The surface that the binder covered lay mainly on helices of the target, an ECF-subfamily RNA polymerase sigma-70 factor from Bacteroidota. It offered a hydrophobic patch, rich in leucine, isoleucine and valine, with arginines and glutamates around it. Every structure here was modelled, and every effect on binding came from a calculation on that interface, with no experiment behind it.

Target sequence: MRDYNAFSDAALLPLLKEGEVQAFNEVYARYFRLLYQYAWNILNNEEECSDAVQEIFVWLWEHRSTLEVTSLKGYLMAAVKYRLARIIQTSRRRAAILAANVELPTITRIEEDMEVKELRRVITEFSETLPQRAREIFHLSRVQHLSNREIAARLGISEKTVENQITIALKKLRSDLGKKMLSFLLL

Starting minibinder, 86 residues: MYEELLDYLKEELKKTPDEDEDAKEAYRAAISAVREVRAKLGDGASLEEVLMELIDMAFAELSVDLVILYLVILRRATREYQRRNS

Backbone model:
Amino acid sequence: MRDYNAFSDAALLPLLKEGEVQAFNEVYARYFRLLYQYAWNILNNEEECSDAVQEIFVWLWEHRSTLEVTSLKGYLMAAVKYRLARIIQTSRRRAAILAANVELPTITRIEEDMEVKELRRVITEFSETLPQRAREIFHLSRVQHLSNREIAARLGISEKTVENQITIALKKLRSDLGKKMLSFLLL
Amino acid sequence: MYEELLDYLKEELKKTPDEDEDAKEAYRAAISAVREVRAKLGDGASLEEVLMELIDMAFAELSVDLVILYLVILRRATREYQRRNS
């Protein structure tokens, strides 16, 4: 009865690490087209795009047990960007790509919804009211998907300090935006 | 209440285009969250109590981009639930 299509990435990740082929197949189905479209917009070459994306999934499967990721989507997007940068740097196609002004795909159909744009503005305005350190940590954690350990290392502070600052930001978010979000859901 | 919210979210996930992975992940996150809230609060909780918990979980656990889509999706599910139970 396991409908892997309904599992979040967070729910799939432990299953993938344990070697469940069906969890891997679901991750592949979720992200193949996204990664391929990204590569296509830069390379415009079916074989190179297919090869680059397939190499990412082969690597993912082979190294599944030792993955240390906070965001599976973020990891896969970084992986494709890295491989494309290598291809561009070692290819005569670099000049053609730069001359064509290739743009990256960044917007989905739902992301263009008016409600989404309004909520993004509200949350962005909230983040600007946070004290500078809390704002920085909040952005690293919730926008850039870094773990507390990664944030601590980057900022030269303890993981406990990172955890405390995230807790402070979330409490302020609830106090300042909680009722607005509840009203948004009810209206 | 919970079953109606879940039925809506699952149907909308099925309708979501394959290439819109951000939307599909938001539906999956919402489905998972509603199940978890049901386990935590039980069948006696009010809609307002359930929604408040869903909001709290999103900000604690999800990226900002995912939270935004998740809230829009939940609003649609809540609106449909209220329409059918008015």

In the starting design, the binder's third helix laid Leu51, Ile55 and Phe59 on the hydrophobic patch, and its fourth added Val64, Ile68, Leu71 and Val72. Binder Asp56, Asp65 and Arg75 formed salt bridges with target Arg174, Arg120 and Glu115, respectively, while the second helix reached the target's N-terminal region. Each variant was made from, and compared with, the current lead, meaning the best design up to that point. All mutations were in the binder.

The first variant combined Asp56 to Ala with Ser63 to Tyr, and predicted binding was essentially unchanged. Alanine gave up the salt bridge to target Arg174. Tyrosine, in a loop where serine had only grazed the target, lay against target Arg142 and His145 and hydrogen-bonded to Ser71. The gain may have offset the loss, and the starting design stayed the current lead.

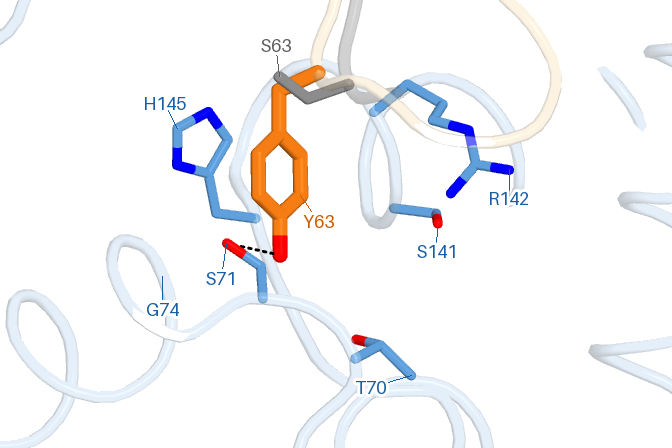
Ser63 to Tyr near target Ser71, Arg142 and His145, with the old side chain gray, the new one orange and target residues blue. Only one of the repeated predictions is pictured each time, with dashes for its possible hydrogen bonds; only those that persist from model to model count as bonds in the text.

Leu51 to Ile with Ile73 to Phe was predicted to diminish binding. At position 51, either isomer touched target Leu182, Leu185 and Leu186. The clearer change was at 73, where isoleucine had rested on target Ile110 and phenylalanine found no lasting partner. A larger hydrophobic side chain did not guarantee more contact.

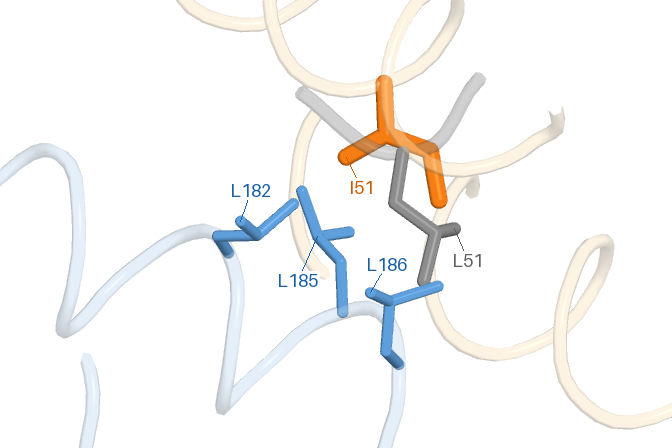
Leu51 to Ile beside target Leu182, Leu185 and Leu186.

With Arg28 to Trp and Ser63 to Ala, predicted affinity decreased. Arginine had hydrogen-bonded to the backbone of target Asn5 and stretched along Ala6, Phe7, Ser8 and Arg30. Tryptophan kept none of this, and the binder shifted. Ala63 did meet target His145, but that small contact was apparently no compensation.

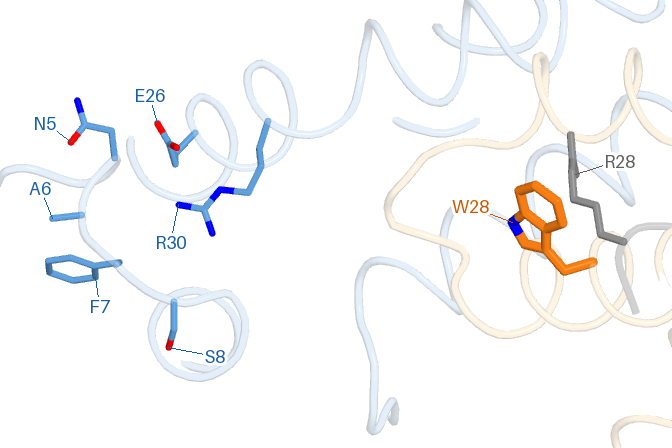
Arg28 to Trp with target Asn5, Ala6, Phe7, Ser8 and Arg30.

A variant carrying Arg28 to Glu and Met52 to Ala was predicted to bind more weakly. Reversing the charge might have seemed attractive next to target Arg30, yet glutamate made no stable contact. Alanine also lost most of methionine's packing against target Gly178 and Leu182, so either mutation could have been responsible.

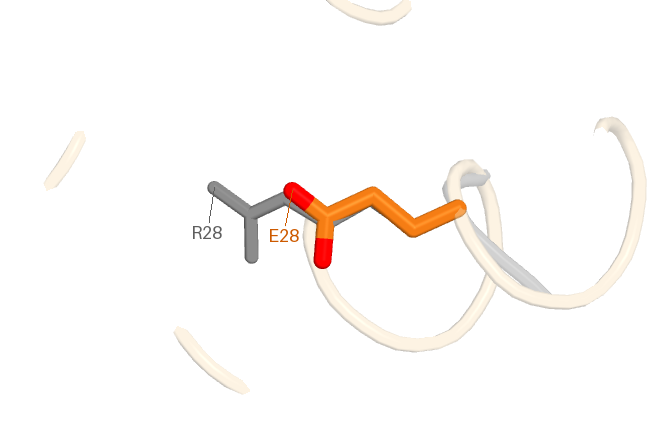
Arg28 to Glu, with the old binder overlaid on the new pose and no target residue near enough to draw.

For Arg28 to Leu together with Leu71 to Lys, predicted binding was far weaker. The binder could not be placed reliably, so the new contacts were unknown. Leu71 had sat among target Leu119, Met181 and Leu185, and burying a charge there would plausibly have been costly, on top of removing Arg28.

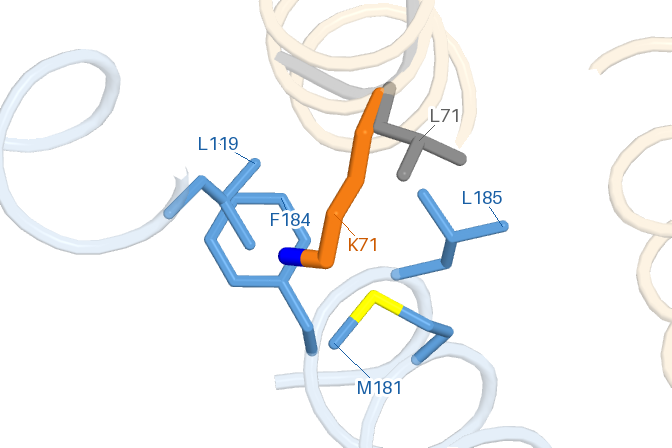
Leu71 to Lys, overlaid on the earlier pose, with target Leu119, Met181, Phe184 and Leu185.

Glu48 to Asp with Val72 to Ile was predicted to boost binding. Aspartate touched target Leu182 just as glutamate had. Isoleucine retained valine's contacts with target Glu115 and Val116 and, being one carbon larger, also reached Leu119. Fuller packing was a likely explanation, although neither mutation was tested alone. This variant became the current lead, and both mutations were carried forward.

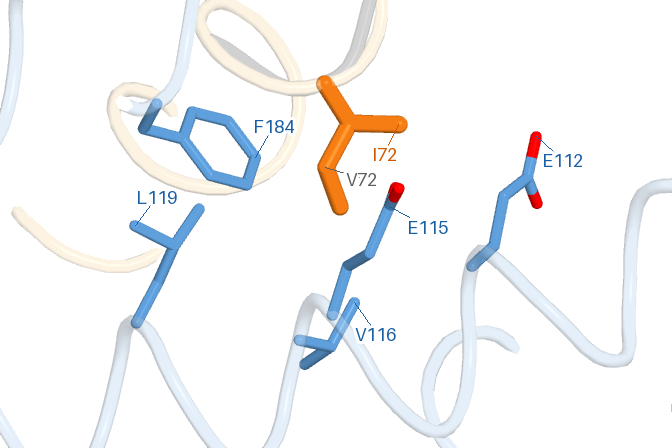
Val72 to Ile near target Glu115, Val116 and Leu119, with the old binder overlaid on the new pose.

When Asp65 to Ser was paired with Leu74 to Phe, predicted affinity decreased sharply. Serine could not maintain the salt bridge to target Arg120, the binder moved, and its Val64 left target Phe138. Position 74 only brushed target Leu185 before and after, which pointed to the lost charge pair as the likelier cause.

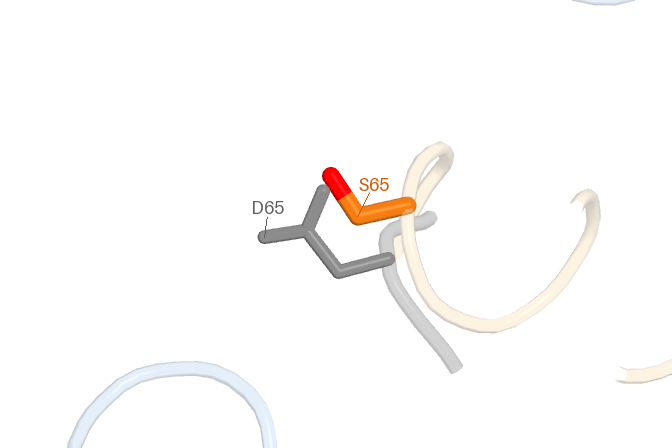
Asp65 to Ser, with the old binder overlaid on the new pose and no target residue within drawing range.

The variant with Leu71 to Tyr and Arg76 to Val was expected to be a much weaker binder. No trustworthy binding arrangement emerged. In the current lead, Arg76 had no persistent partner, whereas Leu71 touched target Leu185. Perhaps tyrosine, like lysine earlier, fitted poorly in a space suited to a compact, nonpolar side chain.

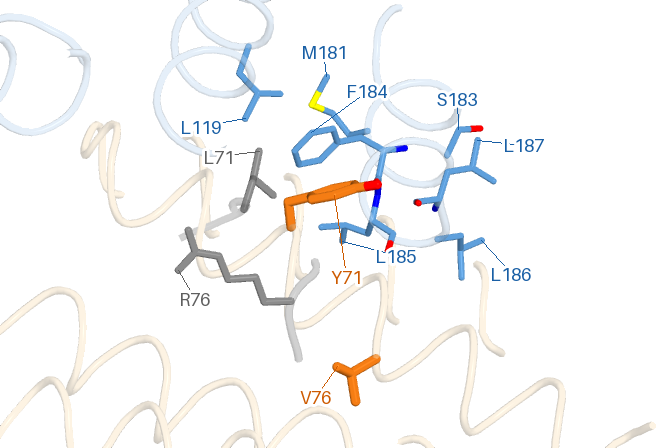
Leu71 to Tyr and Arg76 to Val, overlaid on the earlier pose, near target Leu119, Met181, Phe184 and Leu185.

Ile55 to Val and Thr78 to Trp made predicted binding weaker. Isoleucine had spanned target Met181, Leu182 and Leu185, but the shorter valine reached only Met181. Tryptophan, despite its size, skimmed target Leu185 and Leu186 much as threonine had. Thinner packing at position 55 was therefore the more evident cost.

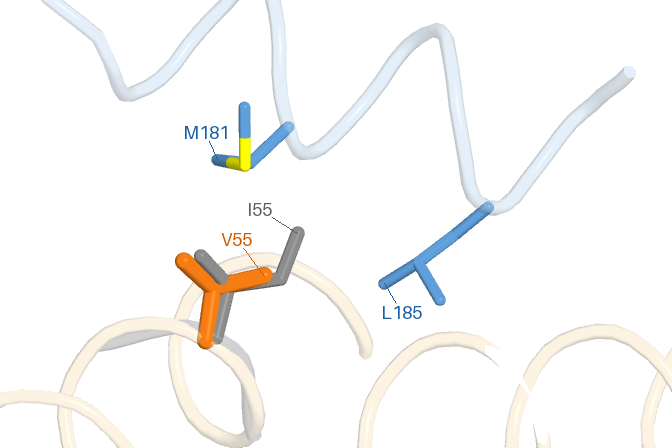
Ile55 to Val beside target Met181 and Leu185, with the old binder overlaid on the new pose.

Next came Met52 to Pro with Phe59 to Trp, and predicted affinity decreased. Tryptophan preserved the contacts with target Ile123 and Leu173 and added Leu170 and Met181. Proline exchanged methionine's contacts with target Arg174 and Gly178 for Leu182. Because proline lacks the amide hydrogen used in helical bonding, it may have strained the third helix and outweighed any benefit from the larger ring.

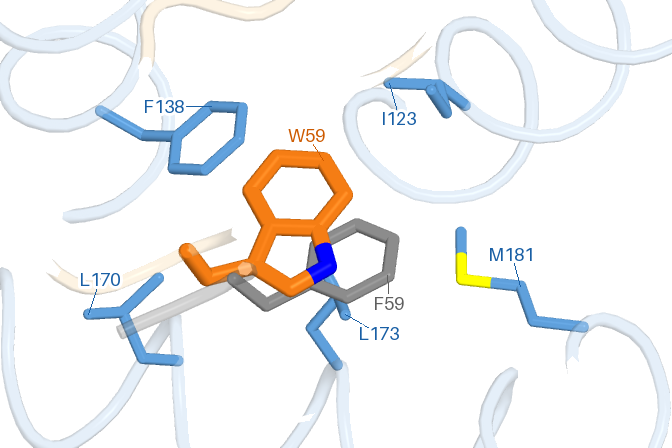
Phe59 to Trp among target Ile123, Leu170, Leu173 and Met181, with the old binder overlaid on the new pose.

With Val64 to Phe and Arg79 to Tyr, the design was predicted to bind more weakly. Phenylalanine touched the same target residues as valine, Ile123, Phe138, Arg142 and Val143, but the backbone-to-backbone hydrogen bond with Arg142 disappeared. Tyrosine leaned on target Leu187 without reproducing arginine's hydrogen bond to its backbone. The added bulk seemingly did not repay these polar losses.

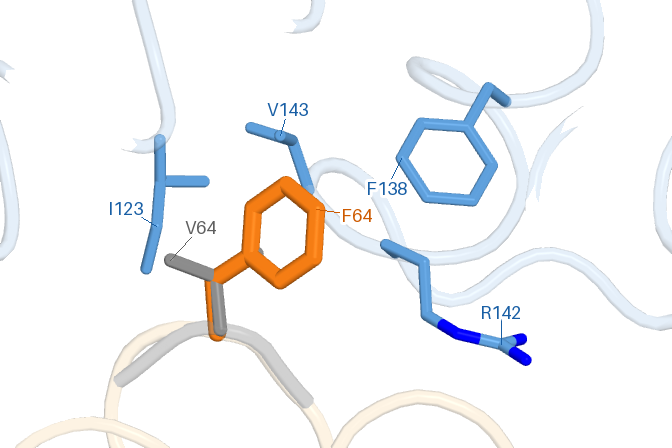
Val64 to Phe among target Ile123, Phe138, Arg142 and Val143, with the old binder overlaid on the new pose.

Ala60 to Val plus Asp65 to Gln was predicted to diminish binding greatly. The backbone at position 60 still hydrogen-bonded to target Arg142, but neutral glutamine lost the salt bridge to Arg120. As with serine at 65, the binder shifted and parted from target Phe138. The same pattern with different accompanying mutations suggested that this charge pair held the binder in register.

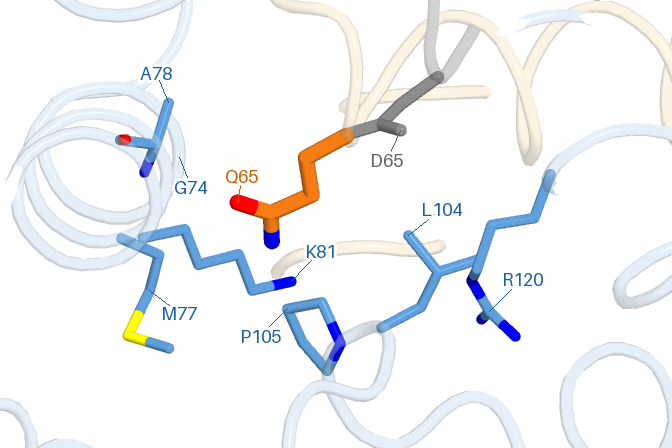
Asp65 to Gln with target residues including Met77, Lys81, Leu104 and Arg120.

After Arg75 to Lys and Thr78 to Val, predicted affinity increased. Lysine kept the salt bridge to target Glu115, the packing on Phe184 and Leu185, and the hydrogen bond to the Phe184 backbone, though not the one to Leu187. Valine remained at the fringe of target Leu185 and Leu186, where a nonpolar group may have been more suitable. Binder Met52 regained target Leu182, but the contacts did not clearly explain the improvement. Both mutations were retained in what was now the current lead.

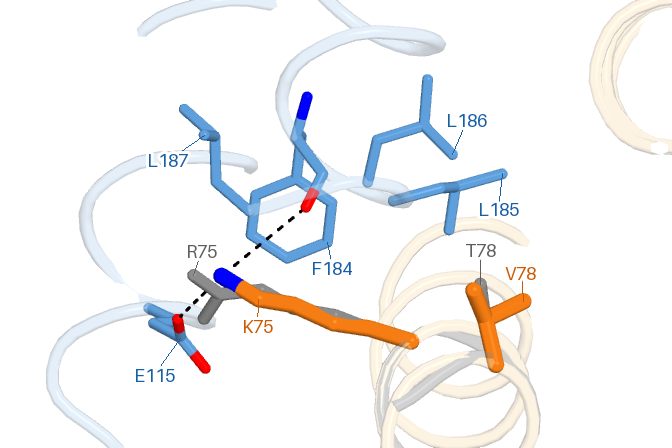
Arg75 to Lys and Thr78 to Val near target Glu115 and Phe184 through Leu187, with the old binder overlaid on the new pose.

Lys24 to Arg with Met57 to Ile left predicted binding about the same. Neither position engaged the target consistently, before or after. A salt bridge appeared between binder Asp22 and target Lys73 without evident benefit, and the mutations were not kept.

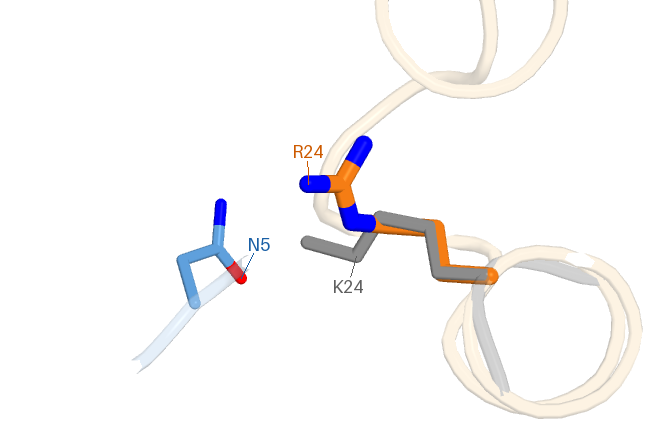
Lys24 to Arg near target Asn5, with the old binder overlaid on the new pose.

The variant bearing Glu19 to Tyr and Ala58 to Gly was predicted to bind more tightly. The loop glutamate had lacked a regular partner, whereas tyrosine settled against target Tyr75, Ala78, Ala79 and Tyr82, a helical face whose small and aromatic side chains could accommodate a ring. Position 58 stayed off the interface, although neighbouring Phe59 regained target Met181. The tyrosine was the likelier contributor, but glycine's role was not separated from it. Both were kept.

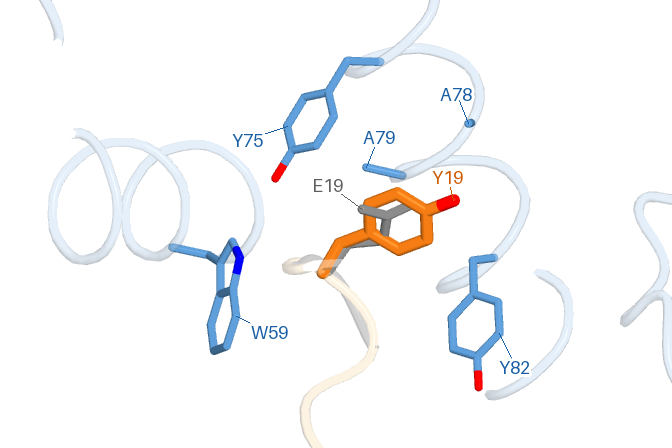
Glu19 to Tyr with target Trp59, Tyr75, Ala78, Ala79 and Tyr82, the old binder overlaid on the new pose.

That variant was the best overall and was expected to be a far stronger binder than the starting design. Its interface was modelled with confidence, and it carried Glu19 to Tyr, Glu48 to Asp, Ala58 to Gly, Val72 to Ile, Arg75 to Lys and Thr78 to Val.

Final sequence: MYEELLDYLKEELKKTPDYDEDAKEAYRAAISAVREVRAKLGDGASLDEVLMELIDMGFAELSVDLVILYLIILKRAVREYQRRNS

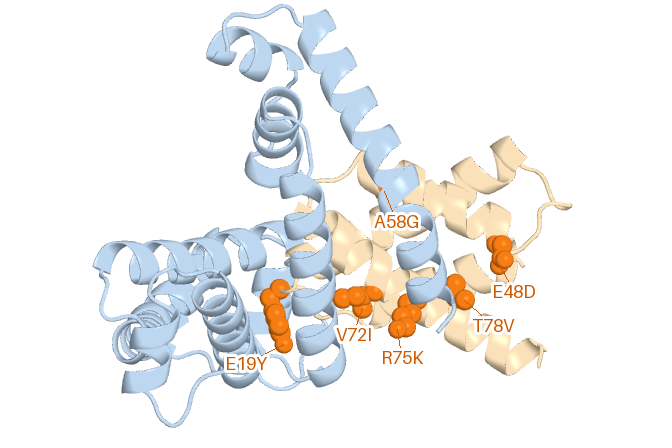
The whole final complex, with the target pale blue, the binder pale orange and side chains that differ from the start as orange spheres.

Since mutations came in pairs, preferences at single positions remained inferences. The predictions favored a closely fitted hydrophobic face: binder Leu51 and Ile55 on target Leu182 and Leu185, binder Phe59 and Val64 around target Ile123, and binder Ile68 and Ile72 over target Val116 and Leu119. Around that face, they favored aspartate at 65 for target Arg120, a positive side chain at 75 for target Glu115, backbone hydrogen bonds to target Arg142, and an aromatic ring at 19 against target Tyr75 and Tyr82. They argued most strongly against neutralizing binder position 65 or putting charge or polar bulk at 71, and also against replacing Arg28, shortening Ile55, enlarging Val64 or introducing proline into the third helix.